# Fitting a nanobody to a Chloroflexota ATPase

The target is an AAA family ATPase from Chloroflexota bacteria, or possibly one domain of it. The site spans strand and helix residues, along with loops that include both ends of the chain.

Target sequence: MPGAVEPSHPRIAIVGPCGAGKSTLAAGLSARHFNAHQIAQEHSYVPNMWQVVSKPDILIYLDASFESCNQRKRLDWNLKDHAEQIHRLRHAREYCEIYILTDGLTPDEILTHAVQALEGLI

Starting nanobody: QVQLVESGGGMVQPGGSLRLSCAASGFTFSRYIMSWVRRAPGKGPEWVSTILKGGSYRNYADSVKGRFTISRDNAKNTLYLQMNSLKPEDTALYYCAARRHVYGPEHWGQGTQVTVSS

Modelled complex:
């Protein structure tokens, strides 16, 4: 193999339950010129869909309790709906490089944590 | 239960090459971010290189770019560092480190000594 080749623009995927702040984080990272996209893994019956369809270099998992998700999105959810999303996310939770529990955090705090973690990898 | 064992260190003249290995056990190696860190005499730890879980994304400290190559073999639970064009300032104890997440706890080996001297 010739000398090490590093991608100049790692592909970043963001997953998490509805209400965890995926779209806001993706927009914030993109505004800082990261190559970041959310994946709707919480709606997939294929546990590793995020991996086979996107093949990201870095996976960010945004976690949130039922209470935080419900409060942020004002969703017509119950605990079963949230638990099913968490189940669909089980593979991504095991394979993510960056895990952020978003309970009690603002969108700016979540972005700051994500940027700090990315700077530790990139 | 987590165990990381480095090997492949030794004495080499400037311009020489060495290949370090880190054998991992007690955890699912493919789910871990792997890094090399070194400690030169009288100095604190210096990050050398990181390789992500899939092995395709790698990063290096500026001081070693173009000379060192990190790689992993997930089937053999082994991390590697190929060190070429070695300089006296590369003399250090080299550690293998593993963490599941960026913010998660790190596990360390005991290190392997690299000495570059004419």
């Amino acid at each position: 193999m010739p000398g090490a080749v590093e991608p100049s623009h790692p592909r970043i995927a963001i997953v998490g339950p509805c209400g965890a702040g995926k779209s806001t984080l993706a927009a914030g990272l993109s505004a800082r010129h990261f190559n970041a996209h959310q994946i709707a893994q919480e709606h997939s019956y294929v546990p590793n869909m995020w991996q086979v369809v996107s093949k990201p270099d870095i996976l960010i998992y945004l976690d949130a309790s039922f209470e935080s998700c419900n409060q942020r999105k004002r969703l017509d959810w119950n605990l079963k709906d949230h638990a099913e999303q968490i189940h669909r996310l089980r593979h991504a939770r095991e394979y993510c490089e960056i895990y952020i529990l978003t309970d009690g955090l603002t969108p700016d705090e979540i972005l700051t944590h994500a940027v700090q973690a990315l700077e530790g990898l990139i | 239960q987590v165990q990381l064992v480095e090997s492949g260190g030794g004495m080499v003249q400037p311009g020489g090459s060495l290949r370090l290995s880190c054998a991992a056990s007690g955890f699912t190696f493919s789910r871990y971010i792997m890094s090399w860190v070194r400690r030169a005499p009288g100095k604190g730890p210096e990050w050398v290189s990181t390789i992500l879980k899939g092995g395709s994304y790698r990063n290096y400290a500026d001081s070693v770019k173009g000379r060192f190559t990190i790689s992993r073999d997930n089937a053999k639970n082994t991390l590697y560092l190929q060190m070429n064009s070695l300089k006296p300032e590369d003399t250090a104890l080299y550690y293998c480190a593993a963490r599941r997440h960026v913010y998660g706890p790190e596990h360390w080996g005991q290190g392997t000594q690299v000495t570059v001297s004419s």

All structures and binding outcomes here are computed, and none has been checked at the bench. Residues are numbered sequentially along each chain, without an antibody numbering scheme. Substitutions are always in the nanobody, and each mutant is made from and compared with the best design so far, called the reference.

## Around the target's Glu97 and chain ends

The nanobody's Ile33 rests against target Glu97, while its Asn59 hydrogen-bonds to the backbone of target Leu121 and Ile122. Does Ile33→Glu/Asn59→His push predicted affinity up or down?

Far down, with no reliable bound arrangement. Repulsion between the new glutamate and target Glu97 is plausible, though the histidine could also be responsible.

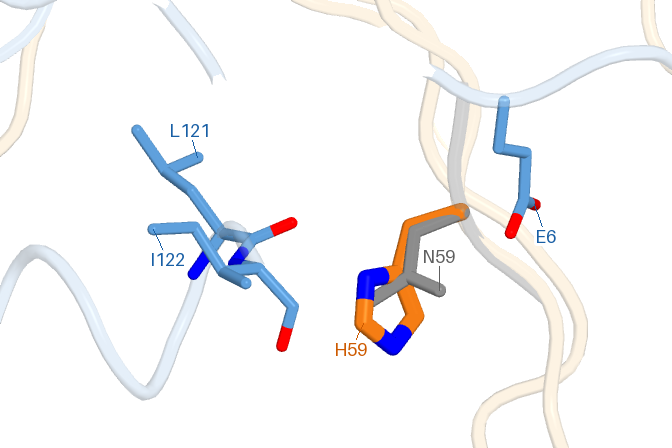
Asn59→His, overlaid on the earlier pose, with the old side chain gray, the new one orange, and target Glu6, Leu121 and Ile122 blue. These views use one predicted model apiece and draw its polar contacts as dashes; a bond that most other predictions lack is treated as absent in the text.

The nanobody's Arg58 grazes target Glu6, and its His101, in CDR3, lies against target Cys96, Glu97 and Tyr99. Is predicted affinity lower or higher after Arg58→Lys/His101→Ala?

Much lower. The lysine brushes target Pro7, the alanine keeps only Glu97, and nanobody Val102 loses target Ile98. Removing the histidine ring may leave a gap, but its effect is not isolated.

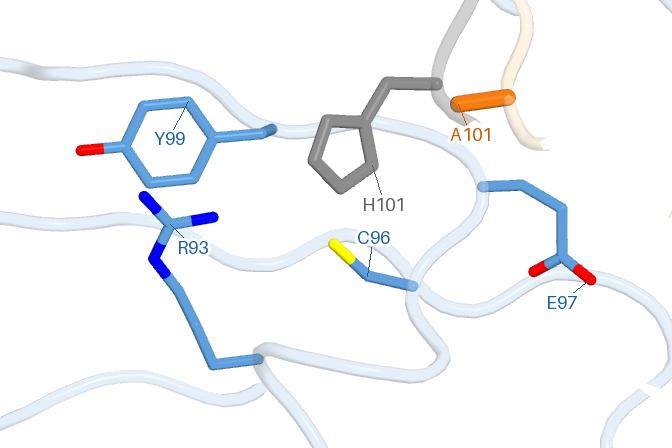
His101→Ala beside target Arg93, Cys96, Glu97 and Tyr99.

In CDR2, Tyr57 sits against target Pro10 and Asp57, while CDR1's Ile33 meets target Glu97. Is modelled binding worse or better with Ile33→Val/Tyr57→Trp?

Far worse. Tryptophan adds target Pro7 and Ile122, but valine hardly reaches Glu97, and CDR3 loses packing against target Glu97 and Ile98. The shorter valine may leave that loop poorly supported.

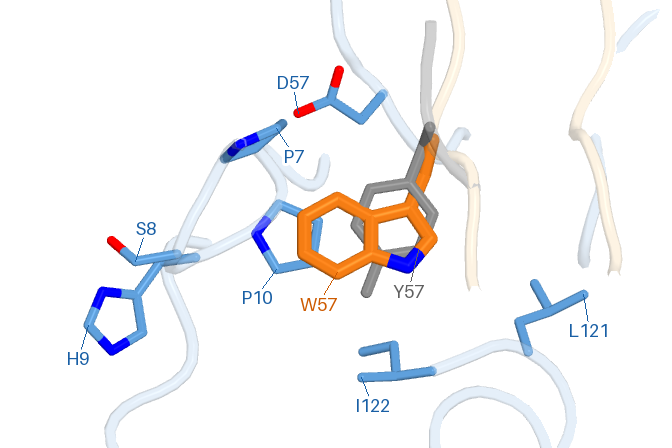
Tyr57→Trp near target Pro7, Pro10, Asp57 and Ile122.

## CDR2 and the target's Asp57 loop

The nanobody's Gly54 has no lasting target contact, and its Tyr57 still touches target Pro10 and Asp57. How would you rate Gly54→Arg/Tyr57→Trp for predicted binding?

Beneficial, most likely, and this mutant becomes the reference. On the target, the arginine lies against Trp50, forms a salt bridge with Glu97 and hydrogen-bonds to the backbone of Pro56, Asp57 and Tyr95. The tryptophan covers Ser8, His9, Pro10, Asp57 and Ile122. Nanobody Ser56 also gains a hydrogen bond to target Asp57. Arginine's positive, hydrogen-donating tip seems suited to this oxygen-rich spot, though the credit belongs to the pair.

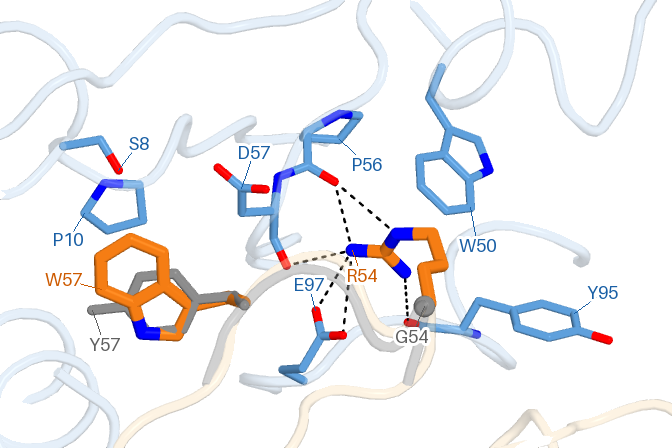
Gly54→Arg/Tyr57→Trp among target Pro10, Trp50, Asp57, Tyr95 and Glu97.

Those two side chains now reach from target Glu97 to the loop around Pro10. Good or bad for predicted binding: Arg54→His/Trp57→Asn?

Very bad, and no convincing complex emerges. Histidine lacks arginine's reach and dependable charge, and asparagine offers much less surface than tryptophan, so both may contribute.

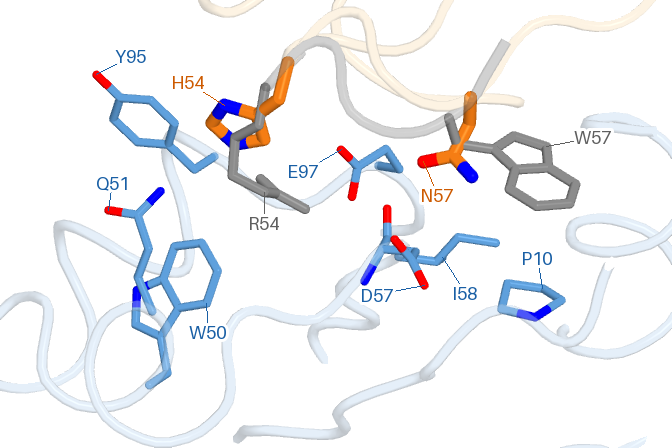
Arg54→His/Trp57→Asn with target Pro10, Trp50, Asp57 and Glu97.

## The target's Glu94 helix and C-terminus

The nanobody's Arg31 and Arg100 both form salt bridges with target Glu94, and Arg31 also leans on that residue and its neighbor Tyr95. Would you expect Arg31→Gln/Arg100→Lys to move computed affinity up or down?

Up, making this the new reference. Glutamine keeps the packing without the salt bridge, while lysine both pairs with Glu94 and rests against it. Nanobody Lys53 gains a hydrogen bond to that glutamate's backbone. Less crowding of positive charges may let the loops settle more comfortably.

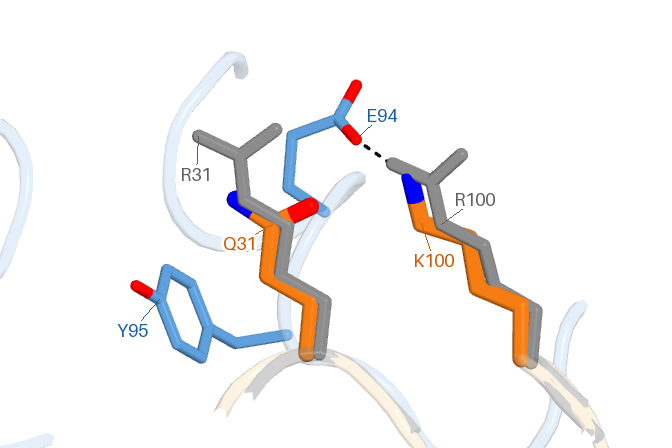
Arg31→Gln/Arg100→Lys facing target Glu94 and Tyr95.

Ser30, in CDR1, hydrogen-bonds to target Tyr95. Is predicted affinity lower or higher after Ser30→Leu?

Neither; it is essentially the same, and the reference keeps serine. Leucine only skims the tyrosine, suggesting that the hydrogen bond contributes little.

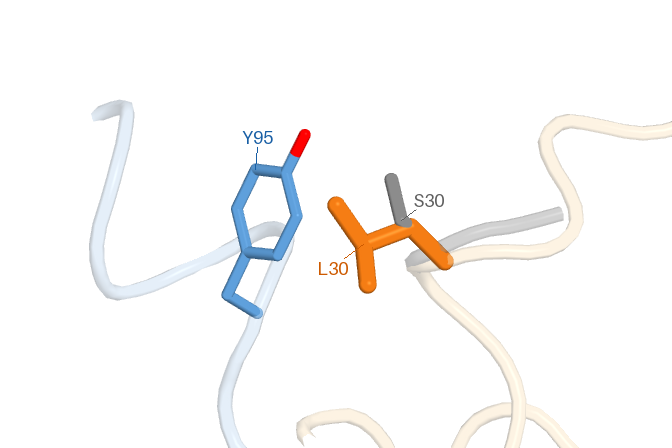
Ser30→Leu next to target Tyr95.

The nanobody's Arg54 engages target Glu97 and nearby backbone, while its Asn59 bonds to the backbone of target Ile122. Is modelled binding worse or better with Arg54→Pro/Asn59→Asp?

Much worse, with no dependable placement of the nanobody. Proline cannot reproduce arginine's bonds and may distort the loop, while aspartate brings a charge near the target's hydrophobic final residues. Either could hurt.

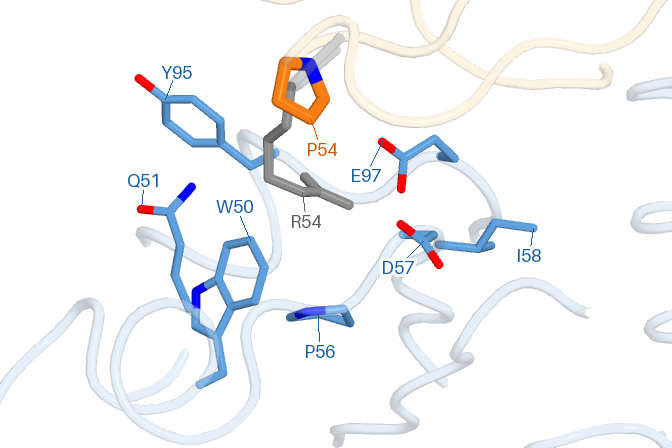
Arg54→Pro among target Trp50, Pro56, Asp57, Tyr95 and Glu97.

The nanobody's Gln31 lies against target Glu94 and Tyr95. How does Gln31→Asn rate for predicted binding?

Very harmful, most likely. Asparagine makes new hydrogen bonds to target Glu94, but CDR2 shifts its contacts: Lys53 trades its bond to the Glu94 backbone for one to Tyr95, and Arg54 loses its own bond there. The shorter side chain may gain locally by pulling its neighbors out of position.

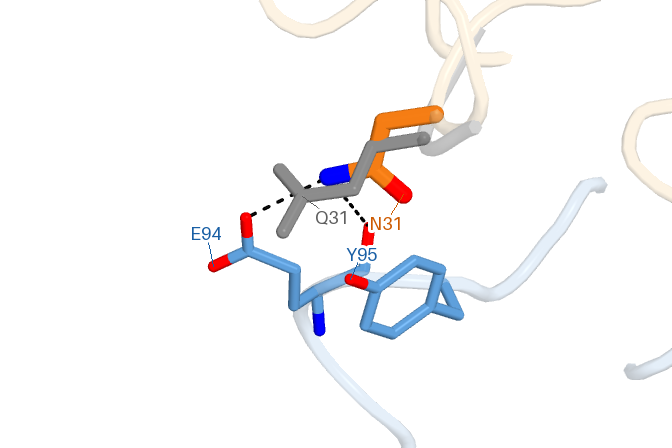
Gln31→Asn beside target Glu94 and Tyr95.

The nanobody's Asn59 hydrogen-bonds to the backbone of Ile122, the target's last residue. Is Asn59→Leu good or bad for computed binding?

Good, and leucine is carried into the reference. It nestles against target Leu121 and Ile122, while nanobody Trp57 gains a hydrogen bond to the Leu121 backbone. A hydrophobic partner apparently suits these side chains better than a polar amide does.

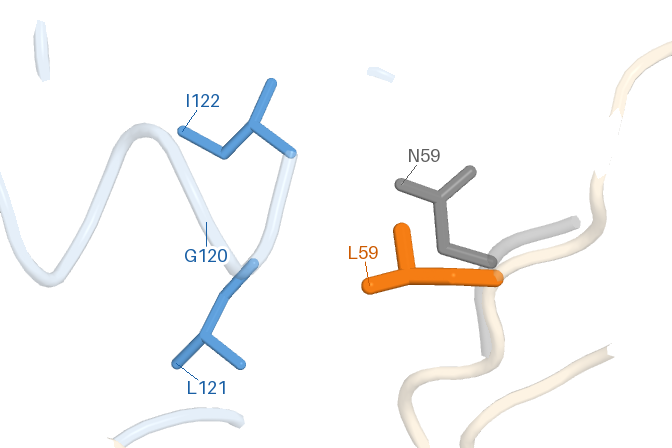
Asn59→Leu alongside target Gly120, Leu121 and Ile122.

## From the target's Glu97 to its N-terminal loop

The nanobody's Leu52 fits against target Ile58, Glu97 and Leu121. Its Arg54 touches target Trp50 and Gln51 as well as pairing with Glu97. Does Leu52→Phe/Arg54→Phe send predicted affinity up or down?

Sharply down, leaving no trustworthy bound structure. One ring may be too bulky for leucine's space, and the other cannot replace arginine's polar interactions.

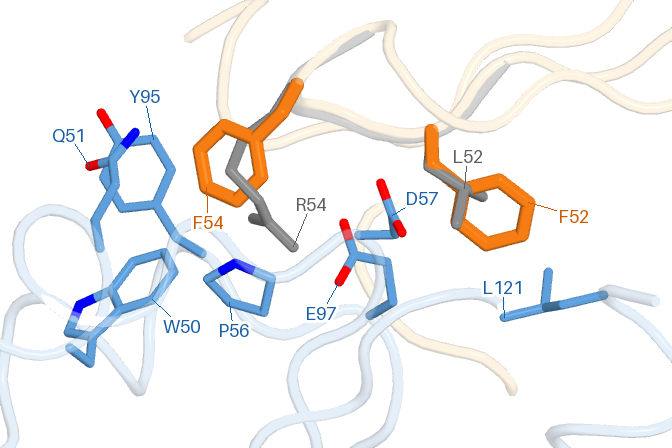
Leu52→Phe/Arg54→Phe, overlaid on the earlier pose, near target Trp50, Asp57, Glu97 and Leu121.

Ile33, in CDR1, still rests on target Glu97. Is computed affinity lower or higher after Ile33→Leu?

Lower. Leucine touches the same glutamate, and nanobody Tyr103 even gains a bond to the backbone of target Ala117. The contacts do not explain the decline.

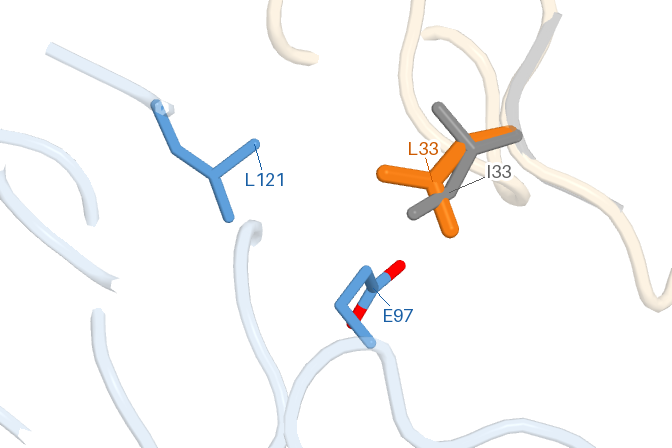
Ile33→Leu with target Glu97 and Leu121.

The nanobody's Trp57 covers target Pro7 through Pro10 and Asp57, and bonds to the Leu121 backbone. Is predicted binding worse or better with Trp57→Phe?

Worse. Phenylalanine retains target Pro7, Pro10 and Asp57 but loses Ser8, His9 and the hydrogen bond. Both the breadth of tryptophan's ring system and its NH donor probably matter.

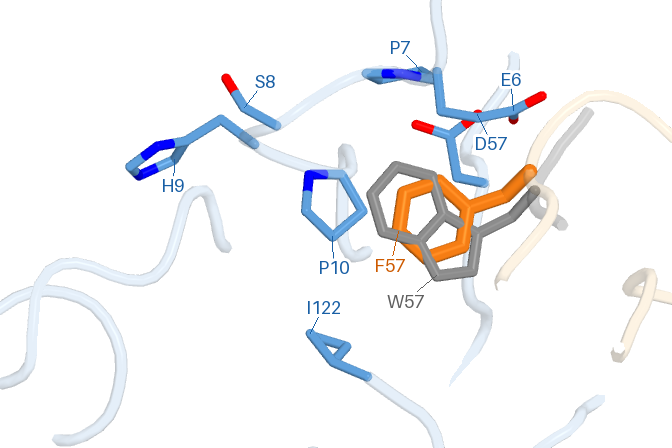
Trp57→Phe beside target Glu6 through Pro10, Asp57 and Ile122.

## The target's acidic residues and their neighbors

The nanobody's Ser30 bonds to target Tyr95, while its Arg54 links target Glu97 with the backbone of Pro56, Asp57 and Tyr95. How would you rate Ser30→Leu/Arg54→Tyr for modelled binding?

Strongly harmful, most likely. Both new side chains touch target Tyr95, and the tyrosine also meets Gln51, but arginine's polar network disappears. Since Ser30→Leu alone is neutral in an earlier reference, the substitution at 54 is the likelier cause.

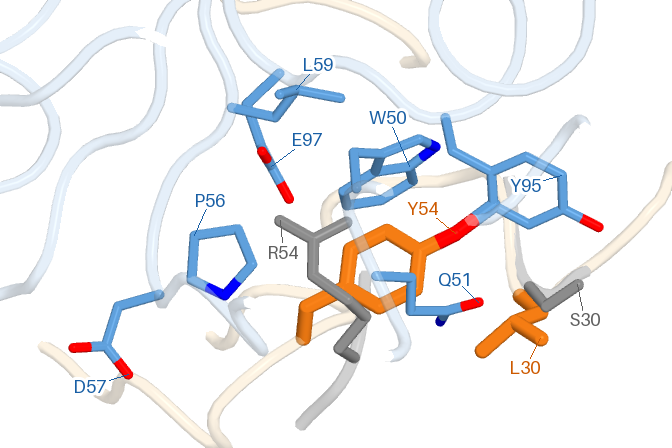
Ser30→Leu/Arg54→Tyr among target Trp50, Gln51, Asp57, Tyr95 and Glu97.

The nanobody's Gln31 contacts target Glu94 and Tyr95, and its Ser56 hydrogen-bonds to target Asp57. Good or bad for predicted binding: Gln31→Asp/Ser56→Asp?

Very bad; the nanobody finds no well-defined position. Each substitution puts a negative charge beside an acidic target residue, so repulsion is a reasonable explanation.

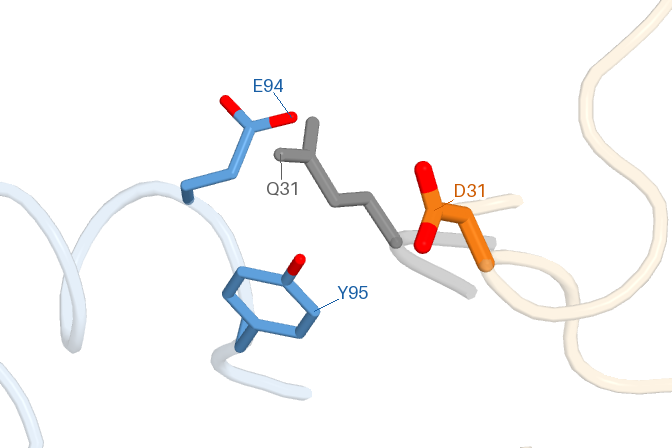
Gln31→Asp facing target Glu94 and Tyr95.

With nanobody Gln31 against target Glu94 and Tyr95, and nanobody Leu52 against target Ile58, Glu97 and Leu121, does Gln31→Lys/Leu52→Lys push expected affinity up or down?

Far down, without a credible bound structure. Although the site is acidic, lysine at 52 may bury a charge among hydrophobic side chains. The contribution of lysine at 31 cannot be separated out.

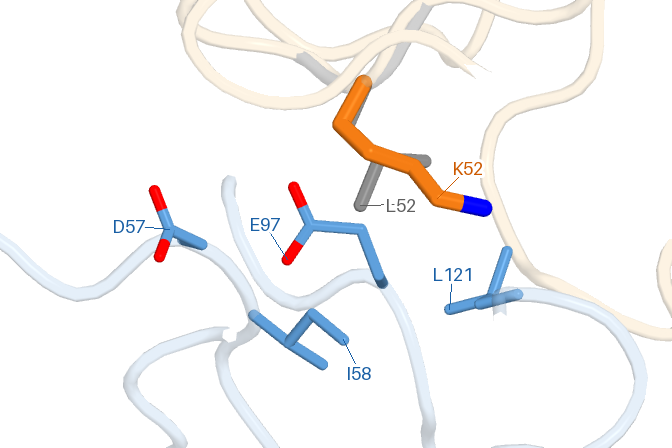
Leu52→Lys, overlaid on the earlier pose, near target Asp57, Ile58, Glu97 and Leu121.

The nanobody's Lys53 runs along target Tyr95 through Glu97 and bonds to the backbone of Glu94 and Cys96. Its Lys100 pairs with target Glu94. Is predicted affinity lower or higher after Lys53→Leu/Lys100→His?

Much lower. Leucine still touches target Tyr95 and Glu97 but loses the hydrogen bonds, and histidine scarcely reaches Glu94 and Cys96. Together, the substitutions probably remove too much positive charge and hydrogen bonding from this stretch.

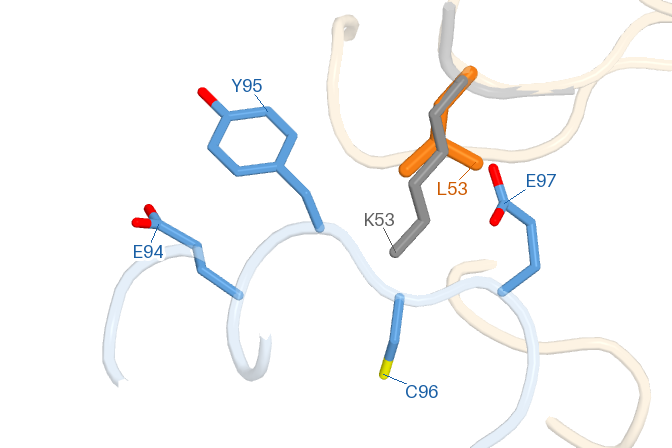
Lys53→Leu along target Glu94, Tyr95, Cys96 and Glu97.

Ser56, in CDR2, hydrogen-bonds to target Asp57. Is computed binding worse or better with Ser56→Asn?

Worse. Asparagine keeps that bond and adds one to the backbone of target Pro56. However, the nanobody's Leu52 loses target Ile58, its Lys53 loses a bond to target Glu97, and its Trp57 loses target His9. Making room for the larger residue may displace CDR2.

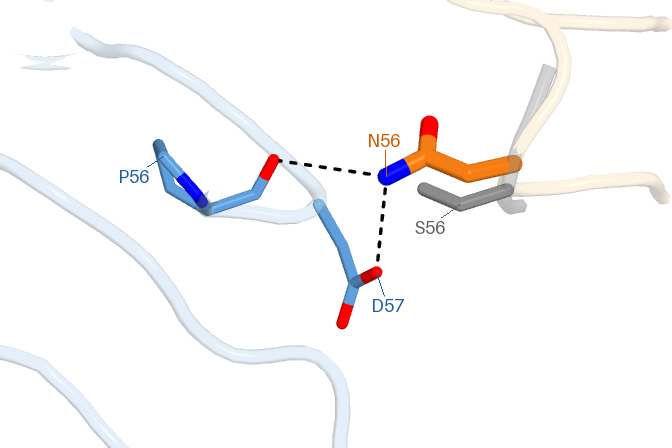
Ser56→Asn next to target Pro56 and Asp57.

The nanobody's Trp57 bridges the target's N-terminal loop and Leu121, and its His101 lies on target Cys96, Glu97 and Tyr99. How does Trp57→Tyr/His101→Ala rate for predicted binding?

Very harmful, most likely. Tyrosine reaches only target Pro10 and Asp57, and alanine just grazes Cys96 and Glu97. Lost packing at both positions probably contributes.

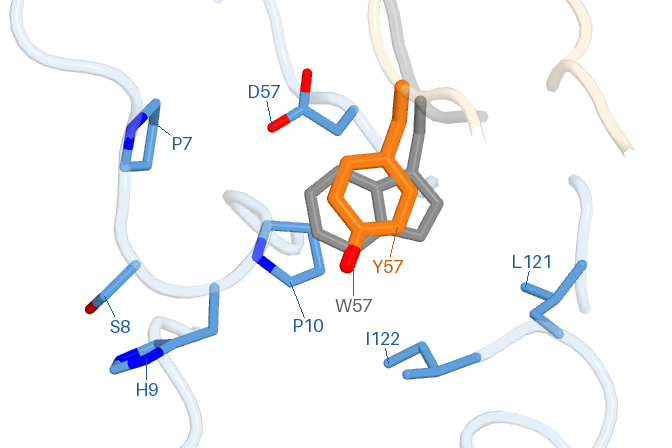
Trp57→Tyr near target Pro7 through Pro10, Asp57 and Leu121.

## The interface as a whole

The best design carries Arg31→Gln/Gly54→Arg/Tyr57→Trp/Asn59→Leu/Arg100→Lys. It is predicted to bind far better than the starting nanobody, and its interface is modelled with confidence.

Final nanobody: QVQLVESGGGMVQPGGSLRLSCAASGFTFSQYIMSWVRRAPGKGPEWVSTILKRGSWRLYADSVKGRFTISRDNAKNTLYLQMNSLKPEDTALYYCAARKHVYGPEHWGQGTQVTVSS

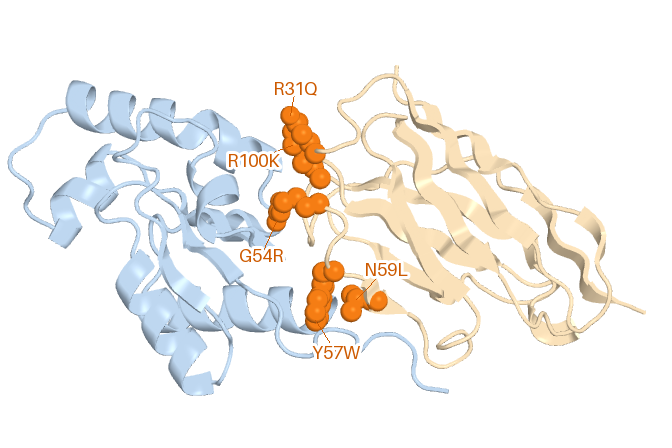
The final complex, with the target pale blue, the nanobody pale orange and the side chains that differ from the start as orange spheres.

The predictions favor an interface carried largely by CDR2, with positive charges placed precisely along target Glu94 through Glu97. On the nanobody, that means arginine at 54 to reach Glu97 and nearby backbone oxygens, with lysines at 53 and 100, although the evidence for these comes from paired substitutions. Glutamine fits at 31, and a small serine suits 56, while 30 tolerates leucine as well as serine.

They also favor hydrophobic side chains of the appropriate shape: isoleucine at 33, leucine at 52, tryptophan at 57 across the target's N-terminal loop, and leucine at 59 against its C-terminus. In CDR3, His101 appears worth keeping. Val102, which pairs its backbone with target Glu97, and Tyr103 both contact the target but are never varied.

The predictions argue against acidic residues facing the target's Asp57, Glu94 or Glu97, against replacing nanobody Arg54, against smaller side chains at 57, and probably against bulk or charge at 52. They also disfavor an extra hydrogen bond when it comes at the cost of neighboring contacts, as with asparagine at 31 or 56.